The target was a CarD family transcriptional regulator from Lachnospiraceae.

Target sequence: MFEIGAYIVYGDNGVCQVEKIGGLQLAGADKEKLYYTLRPYYDKEGVIYTPVDNHRVTMREIITKEEARHLIDEISTIEVLQDKGKKQSEEEYKEIVRKCDCRELVKVIKTIYFRKQKRLKEGKKVISLDERYFKIAEDNLYGELGVVFQVEKRKIKDVVIGQLKERKKEEKN

Starting minibinder: MEEAKRLLRELLEEFFRRVRRRERRNGRDDGGIYLNRRERIEQFRLELIAIYLIRKEEERERQ

Every structure and effect on binding described here came from computation, not from experiment.

## Trial 1: Both helices

The binder received glutamine in place of Glu13, tyrosine in place of Arg40 and glutamine in place of Phe44. The calculation favored the combination, which became the incumbent. Arg40 had hydrogen-bonded to the backbone of the target's Glu45 and touched Val47, but lay near the target's similarly charged Arg39. Tyrosine kept only the Val47 contact. Position 13 stayed peripheral and position 44 had no lasting contact, so the source of the gain was unclear.

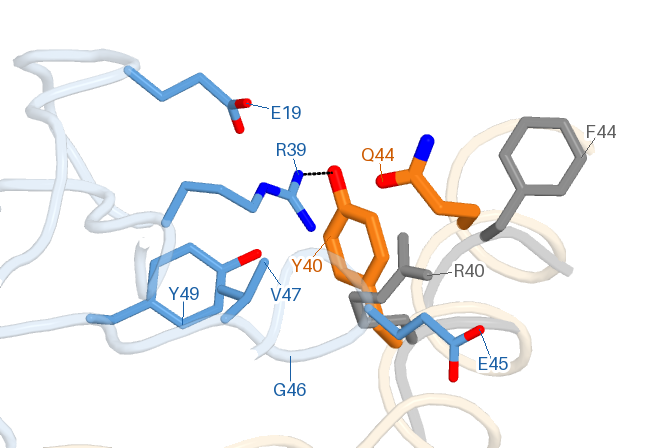
Tyrosine in place of Arg40 and glutamine in place of Phe44, with old side chains gray, new ones orange, and target residues including Arg39, Glu45 and Val47 blue. Each close-up shows one of several predicted models, with close polar atoms joined by dashes; the description keeps to bonds found in a majority of the models.

## Trial 2: Position 13 and the loop

Lysine in place of Gln13, glutamate in place of Asp30, methionine in place of Gly31 and leucine in place of Tyr34 scored far below the incumbent. The variant could not be reliably placed on the target. The binder's Tyr34 had rested against the target's Tyr10, Asn13 and Ile48, hydrogen-bonding to Asn13. Leucine cannot make that side-chain bond, though any of the replacements could have contributed.

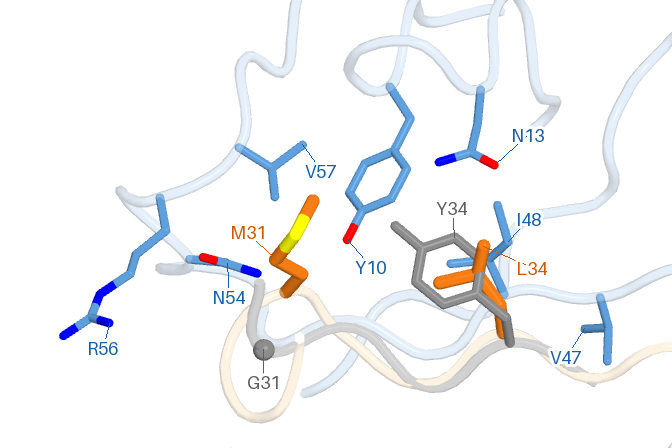
Leucine in place of Tyr34 and methionine in place of Gly31, near the target's Tyr10, Asn13, Ile48 and Asn54.

## Trial 3: Positions 13, 16 and 37

Isoleucine in place of Gln13, methionine in place of Phe16 and histidine in place of Arg37 were together predicted to be harmless, but no improvement. Met16 kept phenylalanine's contact with the target's Ala27 and added Leu26, while His37 lay against the target's Glu45 as arginine had. With the main contacts preserved, the incumbent stood.

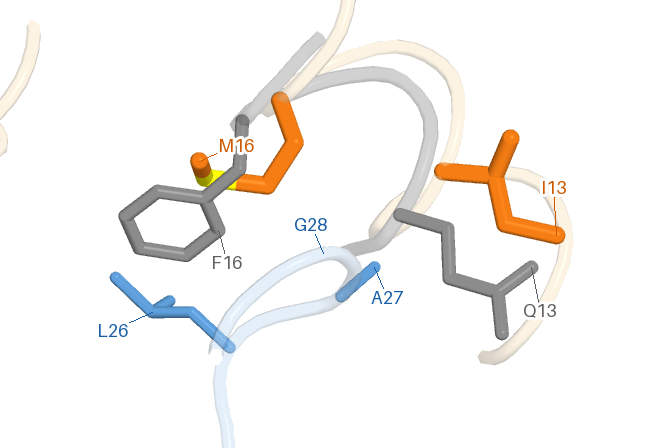
Methionine in place of Phe16 and isoleucine in place of Gln13, beside the target's Leu26, Ala27 and Gly28.

## Trial 4: Aromatics and a longer acid

This trial combined phenylalanine in place of Leu12, tyrosine in place of Phe16, glutamate in place of Asp30 and methionine in place of Tyr40. It was strongly disfavored. Both new rings touched the target's Leu26, and Met40 still met its Val47. Glu30, however, lost aspartate's contact with the target's Val57 and came close to its Asp12. Repulsion between the acids was a plausible cause, though not an isolated one.

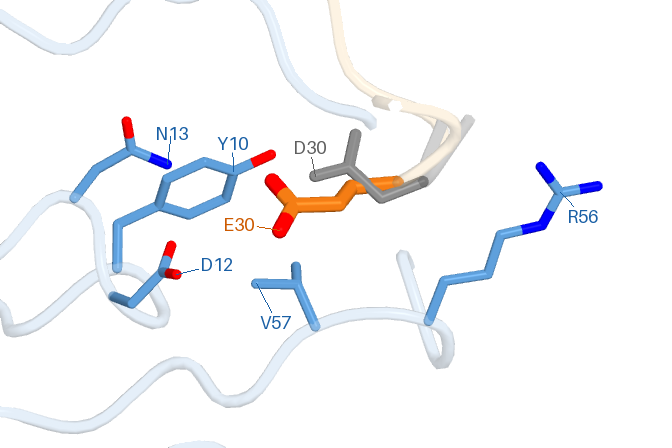
Glutamate in place of Asp30, near the target's Asp12, Arg56 and Val57.

## Trial 5: Positions 30, 31 and 35

Glutamate in place of Asp30, aspartate in place of Gly31 and alanine in place of Leu35 were expected to reduce affinity sharply. No dependable binding arrangement emerged. Leu35 had paired its backbone with the target's Val47 and leaned on Tyr49, a contact alanine would struggle to reach. Glu30 had now appeared in three heavily disfavored variants, always alongside other replacements.

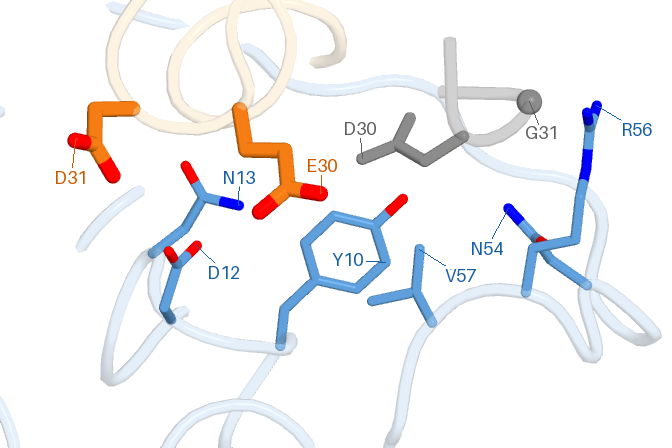
Aspartate in place of Gly31 and glutamate in place of Asp30, laid onto the earlier design's pose near the target's Asp12, Asn54 and Arg56.

## Trial 6: First helix and loop

Tyrosine in place of Leu12, alanine in place of Gln13, asparagine in place of Asp30 and tyrosine in place of Ile33 scored above the incumbent and were carried forward. Tyr33 kept its backbone pairing with the target's Tyr49, and its larger ring also reached Leu26, which position 12 had left. Ala13 settled against the target's Ala27. Asn30 preserved aspartate's contacts with the target's Asn54 and Val57, without the charge.

The binder's Tyr34 also shifted, trading its hydrogen bond with the target's Asn13 for one with Asp43, and its Arg37 formed a salt bridge with the target's Glu45. No single change could take the credit.

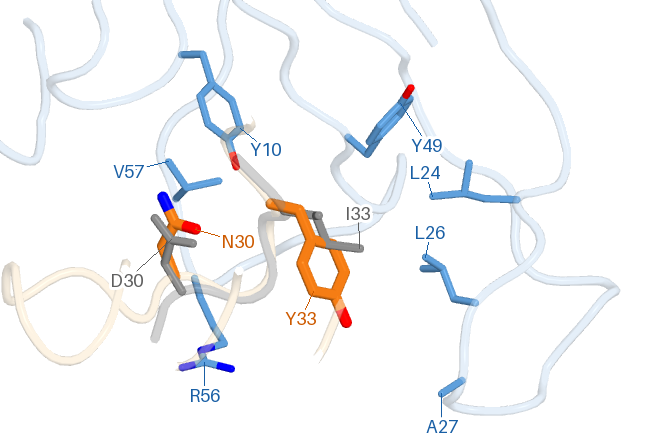
Tyrosine in place of Ile33 and asparagine in place of Asp30, with the target's Leu26, Tyr49 and Val57.

## Trial 7: Positions 33, 34 and 37

The calculation strongly disfavored isoleucine in place of Tyr33, leucine in place of Tyr34 and tyrosine in place of Arg37. It found no trustworthy complex. The replacements removed the ring that reached the target's Leu26, the hydroxyl that bonded to its Asp43 and the charge that paired with its Glu45. Earlier incumbents had managed with Ile33, so the other two were likelier causes.

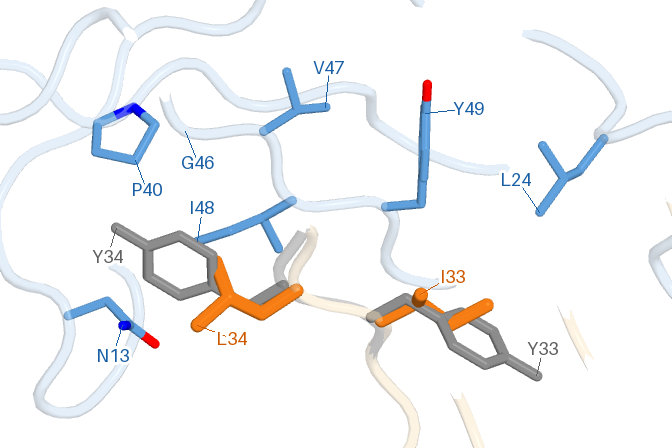
Leucine in place of Tyr34 and isoleucine in place of Tyr33, near the target's Pro40, Ile48 and Tyr49.

## Trial 8: Mid-loop

Serine in place of Gly32, with valine in place of Tyr33, was predicted to be very harmful. Ser32 actually gained a hydrogen bond to the target's Tyr10 and contact with Thr50. Val33 still paired with the target's Tyr49 but no longer reached Leu26, and the binder's Tyr34 slipped off the target's Asn13 and Pro40. Glycine allows backbone shapes that other residues resist, so the new bond may have come at the cost of strain.

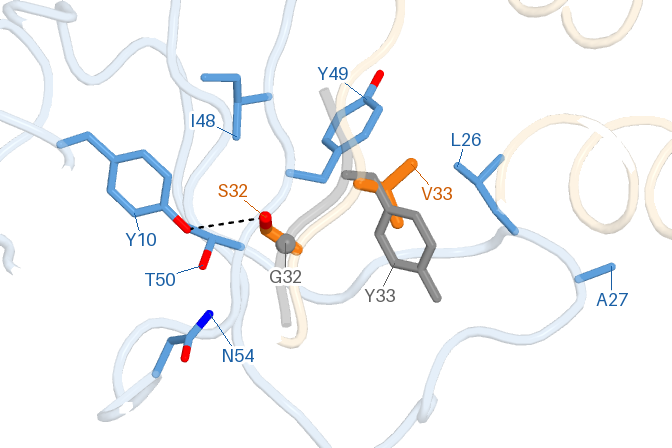
Valine in place of Tyr33 and serine in place of Gly32, beside the target's Tyr10, Tyr49 and Thr50.

## Trial 9: Second helix

With methionine in place of Arg37 and phenylalanine in place of Tyr40, the design scored below the incumbent. Phe40 still touched the target's Val47, although the binder's Leu35 no longer did. Met37 made a backbone hydrogen bond with the target's Glu45 but could not reproduce the salt bridge, suggesting that a positive charge near this acid was useful.

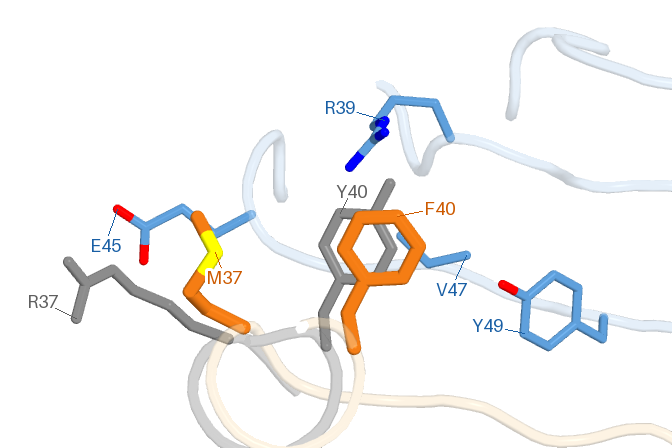
Phenylalanine in place of Tyr40 and methionine in place of Arg37, near the target's Glu45 and Val47.

## Trial 10: Position 28

Lysine in place of Arg28 was expected to enhance affinity and joined the incumbent. Arginine had only grazed the target's Asn13, and lysine made no persistent contact. The gain belonged to this replacement alone, yet the contacts did not explain it.

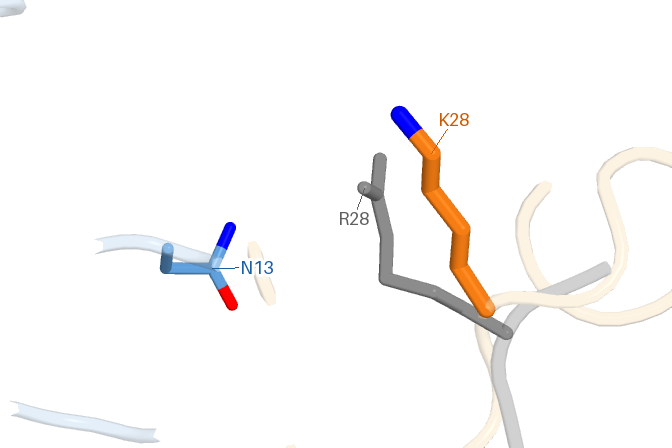
Lysine in place of Arg28, with the target's Asn13.

## Trial 11: Positions 10 and 33

Glutamine in place of Glu10 and phenylalanine in place of Tyr33 scored about level with the incumbent and were not kept. Position 10 stayed clear of the target. Phe33 held on to the target's Tyr49 but lost Leu26, and the binder's Tyr34 left the target's Asn13 and Pro40. The same losses had occurred in trial 8, so they probably did not account for that large drop.

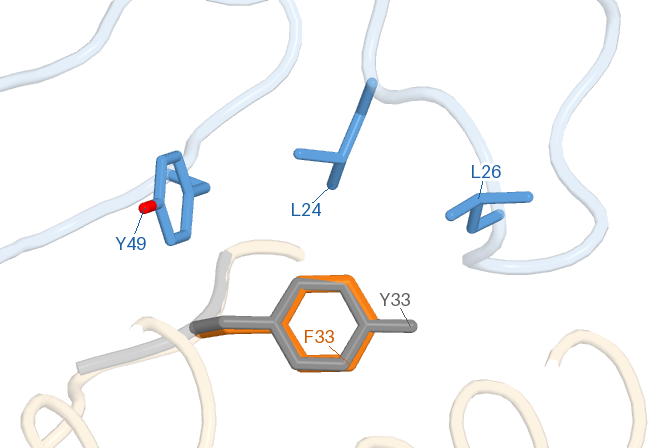
Phenylalanine in place of Tyr33, near the target's Leu24, Leu26 and Tyr49.

## Trial 12: Position 32

Valine in place of Gly32 scored far below the incumbent. The binder's position on the target became uncertain. Glycine had lain close to the target's Tyr10, Tyr49, Thr50, Pro51 and Asn54, touching each only lightly. Taken with the serine variant, this single replacement suggested that the loop needed glycine's small size, its backbone freedom, or both.

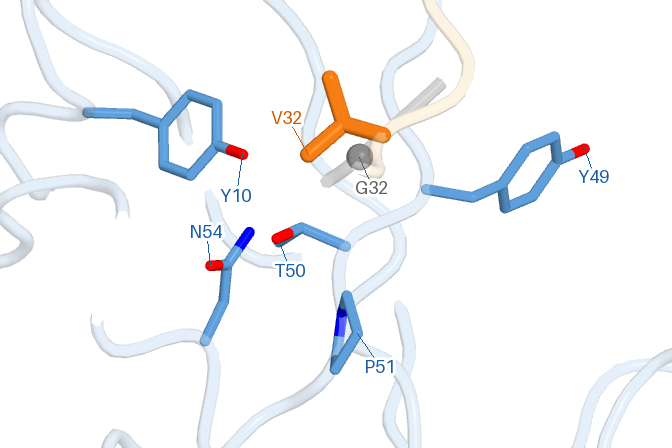
Valine in place of Gly32, among the target's Tyr10, Tyr49, Thr50, Pro51 and Asn54.

## Trial 13: Position 13

Valine in place of Ala13 was predicted to be neutral, leaving the incumbent unchanged. Alanine had sat against the target's Ala27, whereas valine just brushed Leu26. The binder's Tyr12 took over the Leu26 contact from its Tyr33, so this edge of the interface appeared to have interchangeable arrangements.

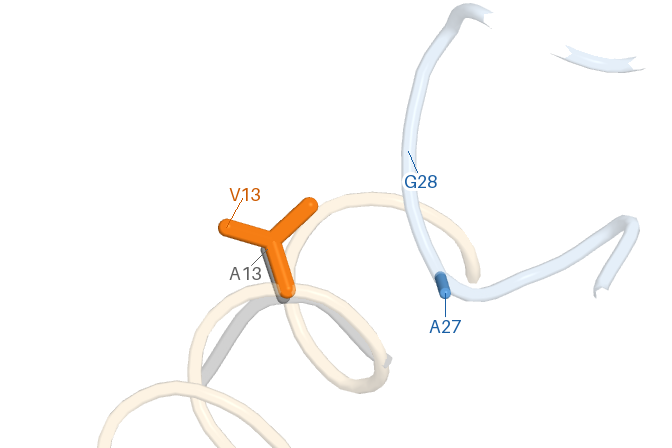
Valine in place of Ala13, near the target's Ala27 and Gly28.

## Trial 14: Positions 26 and 40

Glutamate in place of Asn26 and arginine in place of Tyr40 were predicted to be helpful, and both were kept. Position 26 had no stable target contact before or after. Where tyrosine had met only the target's Val47, arginine lay along Glu45, Gly46 and Val47, forming both a backbone hydrogen bond and a salt bridge with Glu45.

Arg40 was the likelier contributor, though it was not tested alone. It had been removed in the favored first trial, but back then it had sat near the target's Arg39 and lacked the salt bridge. Its value may have depended on its surroundings.

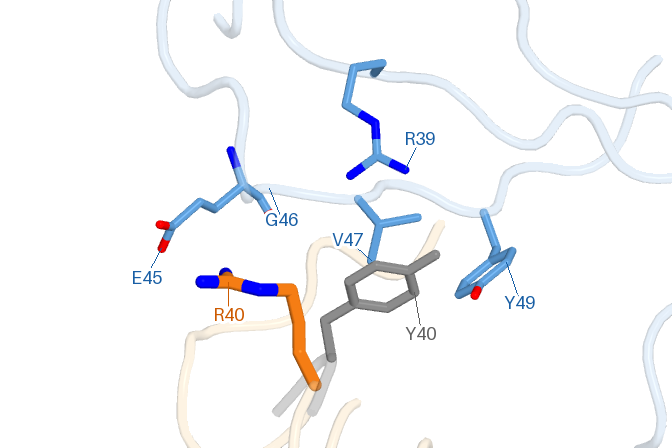
Arginine in place of Tyr40, with the target's Arg39, Glu45, Gly46 and Val47.

## Trial 15: Positions 30 and 41

Aspartate in place of Asn30 and arginine in place of Ile41 were disfavored. Asp30 kept asparagine's hydrogen bonds to the target's Tyr10 and Asn54 and its contact with Val57, while position 41 stayed off the interface. The contacts gave no explanation, although a negative charge near the target's Asp12 was one possibility.

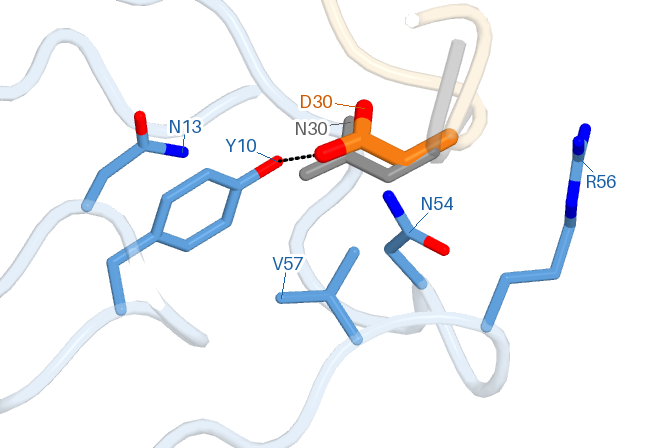
Aspartate in place of Asn30, beside the target's Tyr10, Asn54 and Val57.

## Trial 16: Positions 34 and 40

Phenylalanine in place of Tyr34 and alanine in place of Arg40 were expected to reduce affinity. Lacking the hydroxyl, Phe34 lost the hydrogen bond to the target's Asp43 and kept only its Ile48 contact. Ala40 scarcely reached the target's Glu45. Either loss of polar contact could have explained the decline.

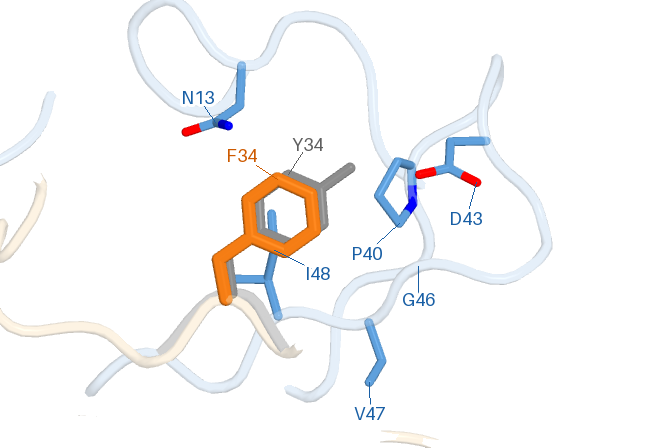
Phenylalanine in place of Tyr34, near the target's Asn13, Pro40, Asp43 and Ile48.

## Trial 17: Positions 29 and 43

Isoleucine in place of Asp29, with methionine in place of Gln43, scored far below the incumbent. Asp29 had held the target's Arg56 through a salt bridge and a backbone hydrogen bond, and isoleucine lost both. Met43 still touched the target's Tyr49 but without glutamine's hydrogen bond. Hydrophobic side chains seemed poor substitutes for these polar pairings, though the two effects were not separated.

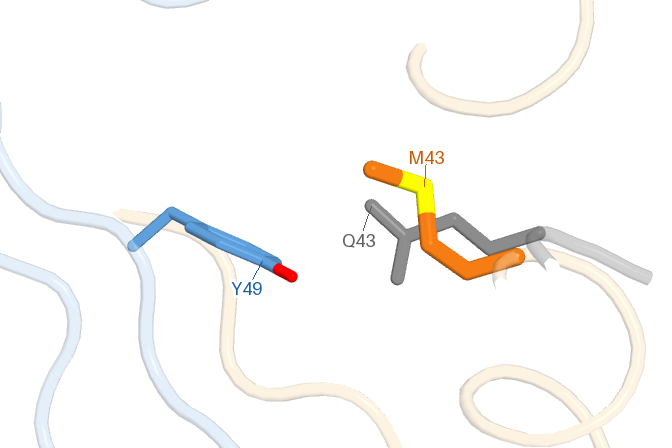
Methionine in place of Gln43, against the target's Tyr49.

## Trial 18: Positions 29, 34 and 40

The calculation disfavored tyrosine in place of Asp29, isoleucine in place of Tyr34 and leucine in place of Arg40. Each new side chain still touched the target: Tyr29 at Arg56, Ile34 at Ile48, and Leu40 at Gly46 and Val47. Gone were the salt bridges to the target's Arg56 and Glu45 and the hydrogen bond to its Asp43, for which packing apparently could not compensate.

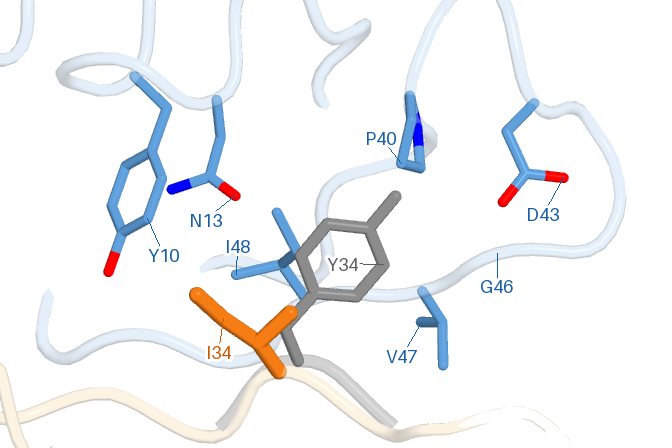
Isoleucine in place of Tyr34, near the target's Pro40, Asp43 and Ile48.

## What the target wants

The best design came from trial 14. It scored far above the start, with a confidently predicted interface.

Final sequence: MEEAKRLLRELYAEFFRRVRRRERREGKDNGGYYLNRRERIEQQRLELIAIYLIRKEEERERQ

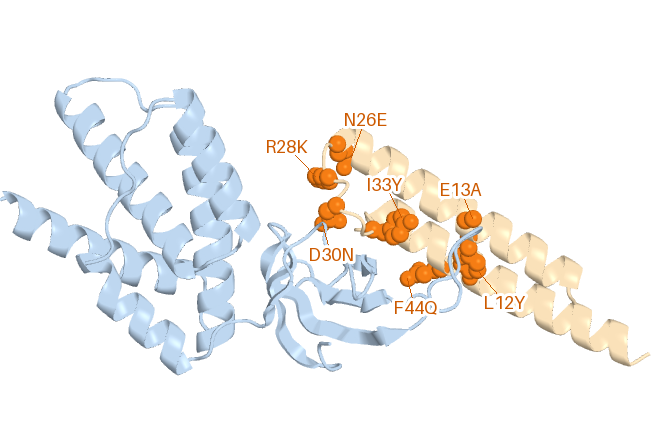
The whole final complex, with the target pale blue, the binder pale orange and side chains that differ from the start shown as orange spheres.

The predictions favored a binder loop lying along a target strand, with the backbones of binder residues 33 and 35 bonded to the target's Tyr49 and Val47. The loop did best with glycine at 32, an aromatic ring at 33 and tyrosine at 34, whose ring met the target's Ile48 while its hydroxyl reached Asp43. Binder Leu35 and Phe16 added hydrophobic contact with the target's Tyr49, and Phe16 also covered its Leu24 and Leu26.

Around this core, the favored design had matched polar partners: binder Asp29 for the target's Arg56, neutral Asn30 for its Tyr10 and Asn54, Arg40 for its Glu45, and Gln43 for its Tyr49. Binder position 13 was tolerant, and lysine was preferred to arginine at 28 for no evident reason.

The clearest thing to avoid was a side chain at binder position 32. On evidence from combined replacements, the predictions also argued against glutamate at 30, losing Gly31 or Tyr34, and trading the polar partners for hydrophobic bulk.